# A nanobody against a Clostridiaceae lyase/epimerase

The target is a Clostridiaceae protein annotated as a lactoylglutathione lyase/methylmalonyl-CoA/ethylmalonyl-CoA epimerase.

Its sequence is: MIHKRLHHIGVIMPSLEEAEAFMKQFGLEVDHKGYVAPYHAHYIFTKMNENESESPLELLIPTEGVLAQYNKGRGGIHHICYEVDDVQAACDEFVSKGYEMLEKEVSQASPTMKINFVRPKYTHGILVEFMEITEPTEDYLK

The binder is a nanobody (VHH), which starts as: EVQLVESGGGLVQAGGSLRLSCVASGINVEESMMAWYRQPPGNERDWVATIDDDDISYADSVKGRFTVSRDNAKNTLYLQMNSLEPEDTATYYCWDDDEAIWGQGTLVTVSS

The site has two main patches. One runs from the target's loop residues Glu64 and Gly65, through helical Val66, Ala68 and Gln69, to Lys72. The other combines nonpolar Leu102 and Pro120 with charged Glu103 and Arg119. The binder's CDR1 and CDR2 face the first patch, helped by framework Tyr37 and Trp47, while CDR3 lies against the second. Also in the framework, Arg45 and Trp102 engage target Glu103, and Asp46 hydrogen-bonds to target His40.

Numbering is sequential along each chain and follows no antibody scheme. All structures and binding outcomes here come from computational prediction, not measurement. Each mutant is built from, and compared with, the best design so far, called the reference.

## CDR3 beside target Val66 and Leu102

Asp97Ser shortens a CDR3 side chain that only grazes target Val66, and removes its charge. The mutation is predicted to diminish binding sharply. The mutant cannot be placed reliably on the target. So slight a contact hardly explains this, and the aspartate may instead help shape the loop.

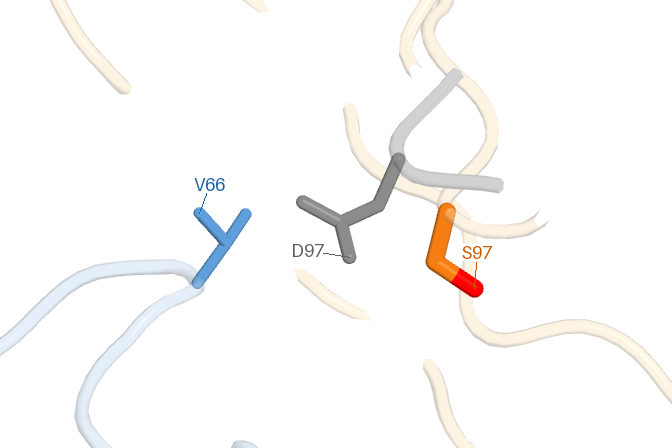
Asp97Ser beside target Val66, with the old side chain in gray, the new one in orange and the target in blue. Here and below, any dashes link polar atoms that lie close in one sampled model; some don't hold up in repeat predictions, and the text doesn't count them.

Ala100Lys lengthens a CDR3 residue that rests on target Leu102 and Pro120. This is predicted to boost binding, and the mutant becomes the reference. The lysine keeps those contacts, reaches target Leu127 and makes a backbone hydrogen bond with target Arg119. It forms no salt bridge, so the benefit may come from its methylene chain covering more nonpolar surface.

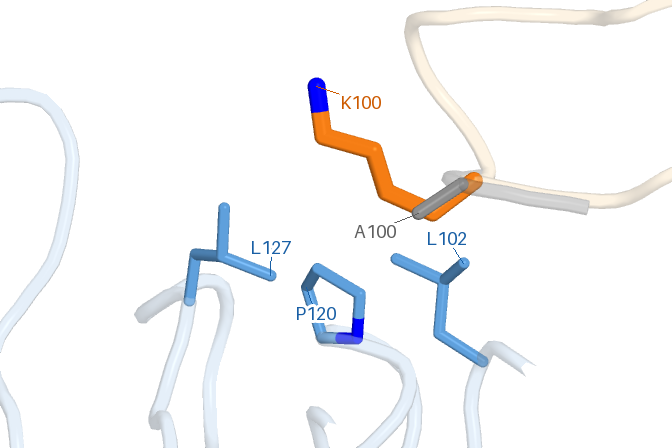
Ala100Lys with target Leu102, Pro120 and Leu127.

Asp97Asn swaps the carboxylate at the edge of target Val66 for an amide of similar size. The predicted effect is negative, and Asp97 stays. Asparagine brushes Val66 just as lightly, which suggests that the charge or hydrogen bonding of aspartate matters more than this contact.

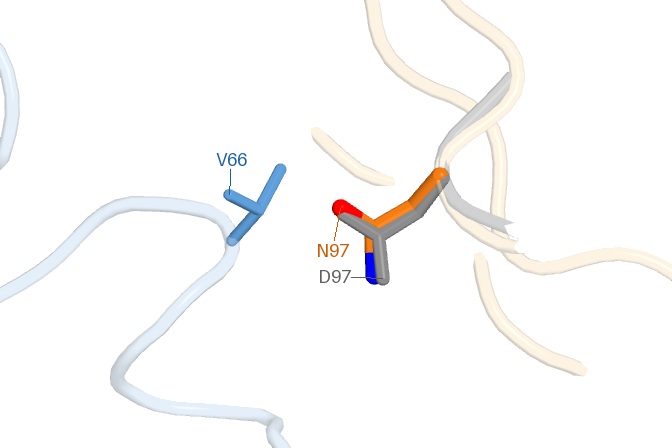
Asp97Asn next to target Val66.

## The nonpolar surfaces at target Val66 and Pro120

Thr50Leu and Lys100Pro come together. In CDR2, Thr50 leans on target Gln69, while Lys100 spans target Leu102, Pro120 and Leu127. Predicted binding is essentially unchanged, and the reference stands. Leu50 covers target Gly65, Val66 and Gln69, but Pro100 gives up Leu127 and the backbone bond to target Arg119, as might be expected of a residue with no amide hydrogen. Hydrogen bonds around Gln69 rearrange, and binder Glu1 gains a salt bridge to target Lys121. Gains and losses may cancel.

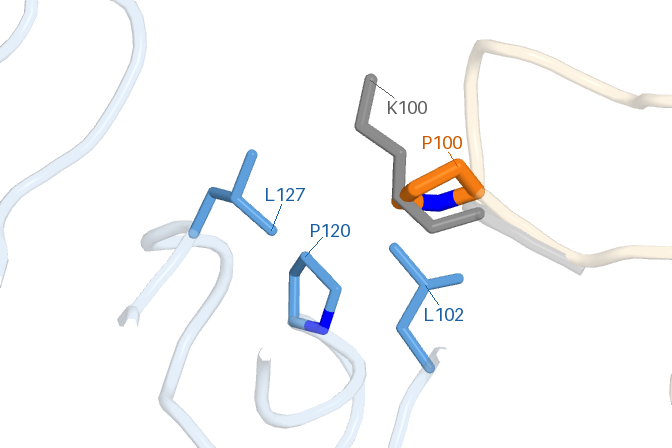
Lys100Pro with target Leu102, Pro120 and Leu127.

Ala35Met enlarges a CDR1 residue that makes only glancing contact with target Val66. The predicted effect is strongly negative, and no dependable docking emerges. There is probably too little room for methionine here, as a light contact need not mean an empty pocket.

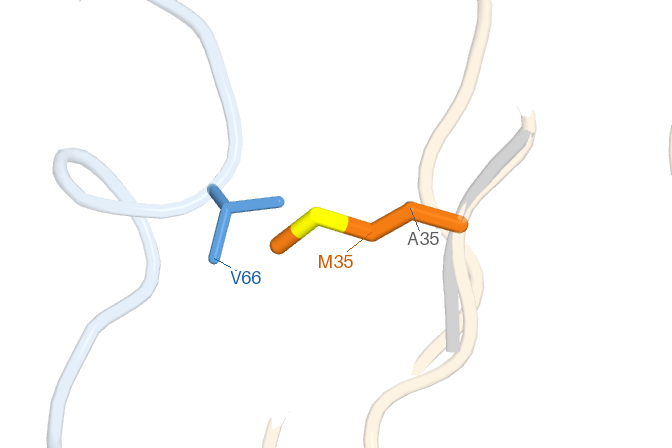
Ala35Met near target Val66, with the mutant laid onto the reference's pose.

Glu99Asp and Lys100Arg both conserve charge. Glu99 holds target Arg119 through a salt bridge and a backbone hydrogen bond, and Lys100 lies across the target's Leu102 patch. Together they are predicted to diminish binding greatly, and neither is kept. The modelled complex is too uncertain to assign contacts. A shorter acid might miss Arg119, or a broad guanidinium might fit the patch poorly, but the pair does not separate these possibilities.

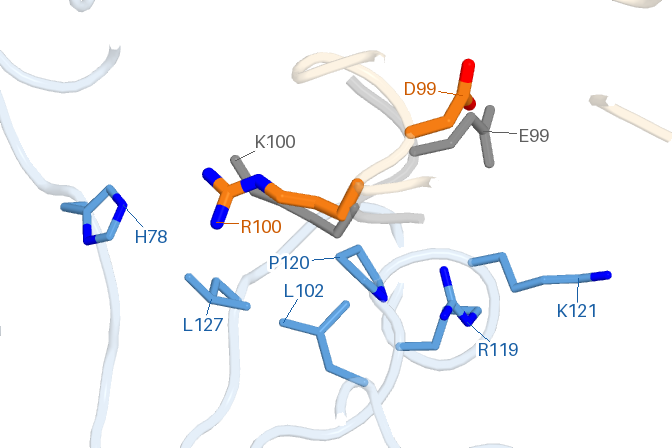
Glu99Asp and Lys100Arg among target His78, Leu102, Arg119, Pro120, Lys121 and Leu127.

## CDR2 along target Gln69 and Lys72

Asp53Gly removes a side chain that is salt-bridged to target Lys72, and the accompanying Ser57Arg replaces one that hydrogen-bonds to target Gln69. The predicted effect is positive, so both join Lys100 in the reference. Gly53 has no lasting contact with the target, Arg57 lies against Gln69, and binder Thr50 gains a hydrogen bond to that glutamine. The long arginine may help seat Gln69, and a less acidic CDR2 may suit a target rich in glutamate, though neither mutation can be credited alone.

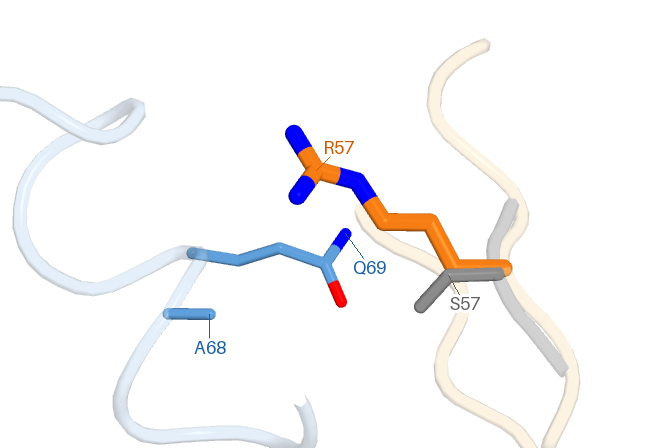
Ser57Arg with target Ala68 and Gln69.

Arg57Glu then reverses the charge of the residue lying on target Gln69. It is predicted to diminish binding severely. Glutamate still touches Gln69, and binder Asp55 gains a salt bridge to target Lys72 while losing its backbone bond to Gln69. Farther off, binder Arg45 and Asp46 lose their links to target Glu103 and His40. Another acid in an already acidic loop seems to disturb how the whole nanobody sits.

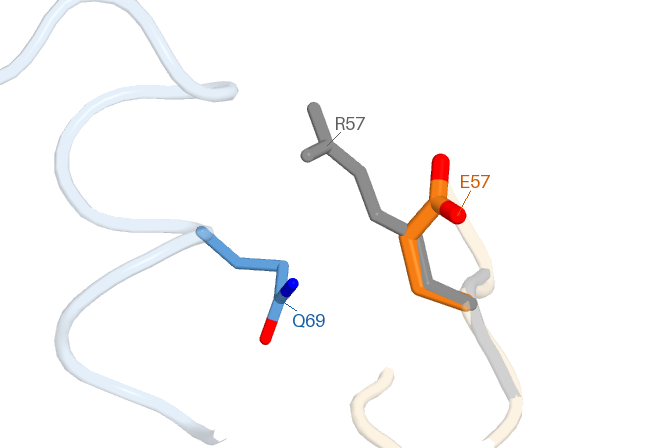
Arg57Glu at target Gln69, with the reference binder laid onto the mutant's pose.

## Around target Glu64, Gly65 and Val66

Asp97Ser recurs, now alongside Gly53, Arg57 and Lys100, with the aspartate still just skimming target Val66. The predicted effect is negative. Ser97 makes no persistent contact, binder Trp95 shifts from target Leu102 to Val66, and binder Glu99 and Lys100 lose their backbone bonds to target Arg119. These changes support the inference that Asp97 organizes CDR3 for its neighbors.

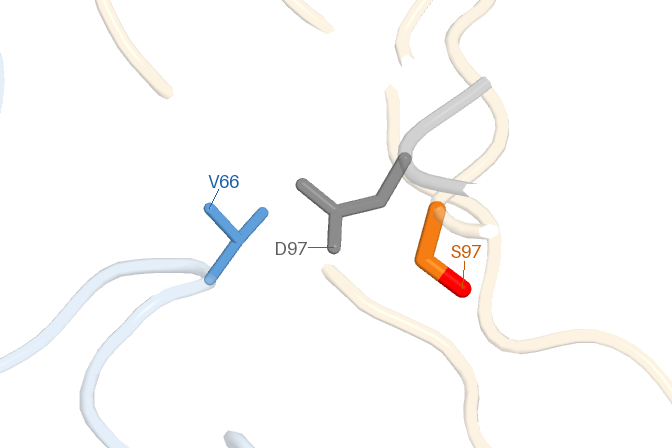
Asp97Ser and target Val66.

Thr50Ile removes the hydroxyl from a residue that both touches and hydrogen-bonds to target Gln69. The predicted effect is about neutral, and threonine stays. Isoleucine settles on target Gly65 and Val66, and binder Asp46 and Trp47 pack against target His40, but positions 50 and 55 lose their hydrogen bonds to Gln69. It looks like an even trade of polar contacts for packing.

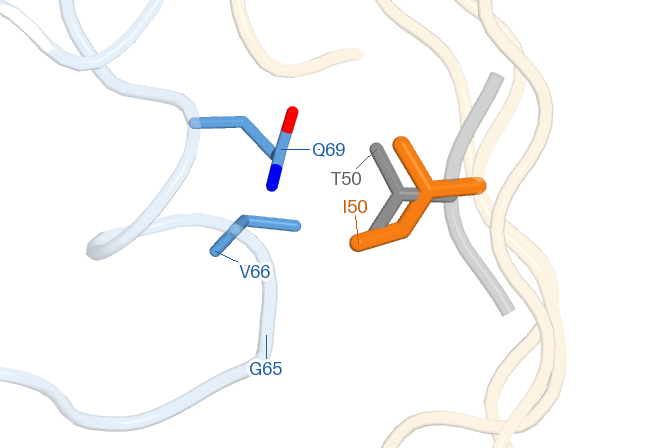
Thr50Ile with target Gly65, Val66 and Gln69.

Arg57Leu, at the contact with target Gln69, is paired with Ala59Ser, at a position with no stable target partner. The pair is predicted to diminish binding markedly. Leu57 still meets Gln69 and Ser59 just reaches target Glu64, but binder Asp55 loses its backbone bond to Gln69. Packing at position 57 may be insufficient without arginine's charge or length, although Ser59 could share the blame.

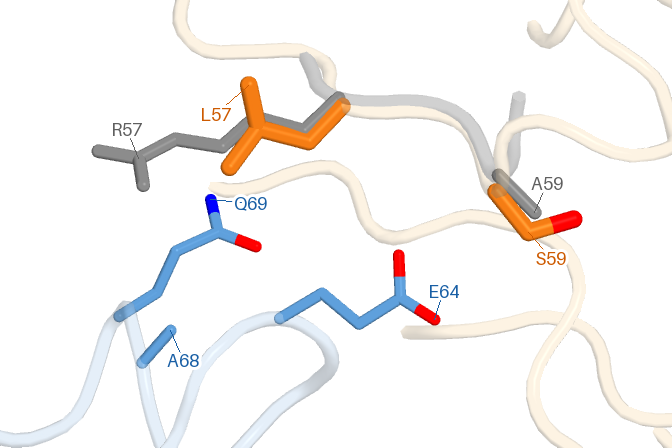
Arg57Leu and Ala59Ser with target Glu64, Ala68 and Gln69.

## The side chains surrounding target Gln69

Thr50Ser trims a methyl group from the threonine that sits against target Gln69 and hydrogen-bonds to it. This is predicted to boost binding, and Ser50 enters the reference. Serine keeps the hydrogen bond without the packing, and binder Asp55 retains only its backbone bond to Gln69. The contacts do not explain the gain, though losing the β-branch may ease crowding.

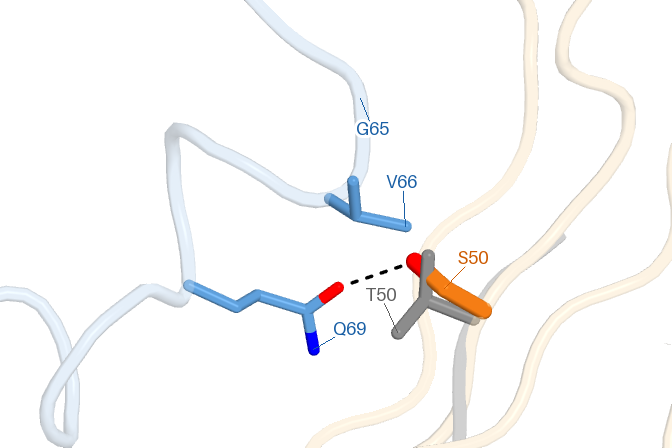
Thr50Ser with target Gly65, Val66 and Gln69.

Ser50His and Asp55Tyr put rings in place of residues that hydrogen-bond to target Gln69, in Asp55's case through a backbone bond. The predicted effect is large and negative. The nanobody docks differently, with His50 bonded to the backbone of target Leu102 and Tyr55 among target Tyr39, Leu102, Glu103, Phe117 and Leu127. One or both rings probably cannot fit the original arrangement, and the new contacts do not appear to replace it.

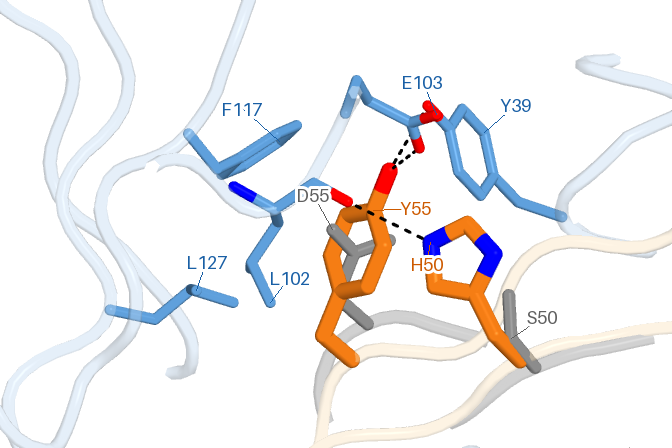
Ser50His and Asp55Tyr with target Tyr39, Leu102, Glu103, Phe117 and Leu127, the reference binder laid onto the mutant's pose.

Ser50Leu exchanges the hydroxyl bonded to target Gln69 for a larger aliphatic group. Predicted binding stays about level, so serine remains. Leucine spreads over target Gly65, Val66 and Gln69, and binder Asp52 picks up Gln69 as Arg57's packing and Asp55's backbone bond fall away. Position 50 thus seems to accept either a small hydroxyl or compensating nonpolar contact. Leucine, like serine, has no β-branch.

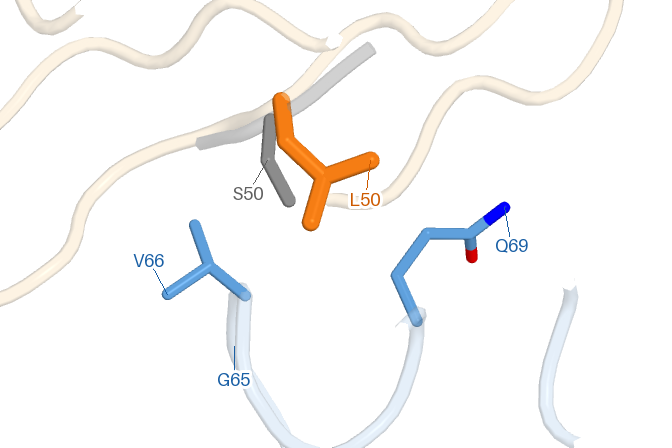
Ser50Leu with target Gly65, Val66 and Gln69.

Ser50Thr and Arg57Asn alter, respectively, a hydrogen-bond partner and a packing partner of target Gln69. They are predicted to diminish binding steeply. Thr50 now only packs against Gln69, while Asn57 both touches and bonds to it. The backbone bonds from binder Asp55 to Gln69 and from binder Lys100 to target Arg119 disappear. The return to threonine probably costs something, but every replacement of Arg57 also loses that Asp55 bond, hinting that arginine steadies the loop.

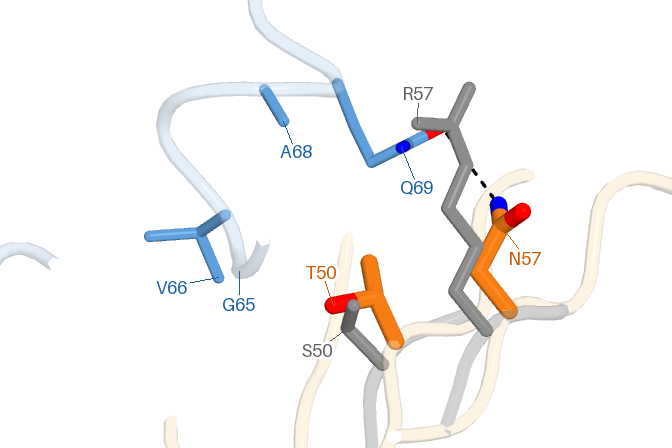
Ser50Thr and Arg57Asn with target Gly65, Val66, Ala68 and Gln69.

Met33Ala cuts back a CDR1 side chain that lies across target Val66 and Gln69. The predicted effect is negative, and methionine is retained. Alanine makes no sustained contact, and binder Trp102 also stops packing against target Glu103. Methionine likely provides a flexible nonpolar cover for the helix that a methyl group cannot.

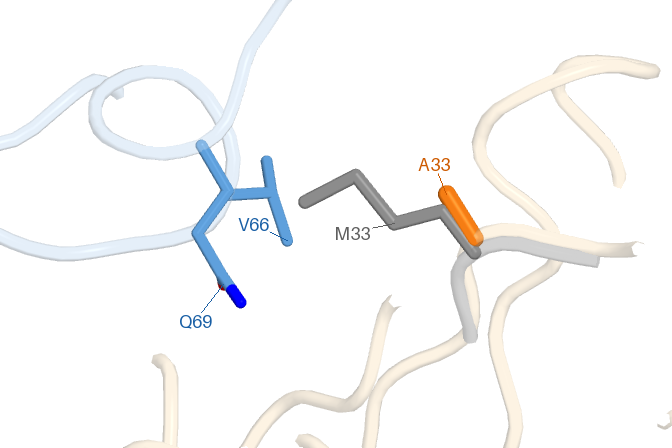
Met33Ala with target Val66 and Gln69.

## The whole interface

The best design carries Thr50Ser, Asp53Gly, Ser57Arg and Ala100Lys. Together these are predicted to boost binding greatly over the start, and the interface is modelled with confidence, although binder Asp60 sits close to the like charge of target Glu64.

Its sequence is: EVQLVESGGGLVQAGGSLRLSCVASGINVEESMMAWYRQPPGNERDWVASIDGDDIRYADSVKGRFTVSRDNAKNTLYLQMNSLEPEDTATYYCWDDDEKIWGQGTLVTVSS

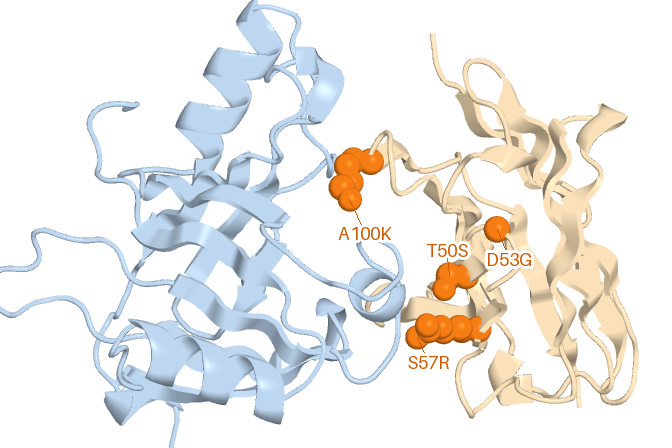
The final complex, with the target in pale blue, the binder in pale orange and the side chains that differ from the start as orange spheres.

At the target's Val66 and Gln69 helix, the predictions favor a long nonpolar side chain at binder position 33, serine at 50 (with leucine about equal), and arginine at 57, which arrived together with glycine at 53. Binder Asp52 pairs with target Lys72, and Asp55 keeps a backbone bond to Gln69. At the other patch they favor Glu99 against target Arg119, and lysine at 100 stretched over target Leu102, Pro120 and Leu127. Binder Tyr37, Arg45, Asp46, Trp47, Trp95, Ile101 and Trp102 complete the modelled interface, though no mutant tests them.

The predictions disfavor methionine's bulk at position 35, an acid at 57, and the loss of Asp97 despite its marginal contact. They also go against the paired changes that put rings at 50 and 55, replace Arg57 with leucine or asparagine, or place aspartate and arginine at 99 and 100. Above all, they favor side chains that fit around target Gln69 and cover the Leu102 patch while leaving the binder's loops seated as they are.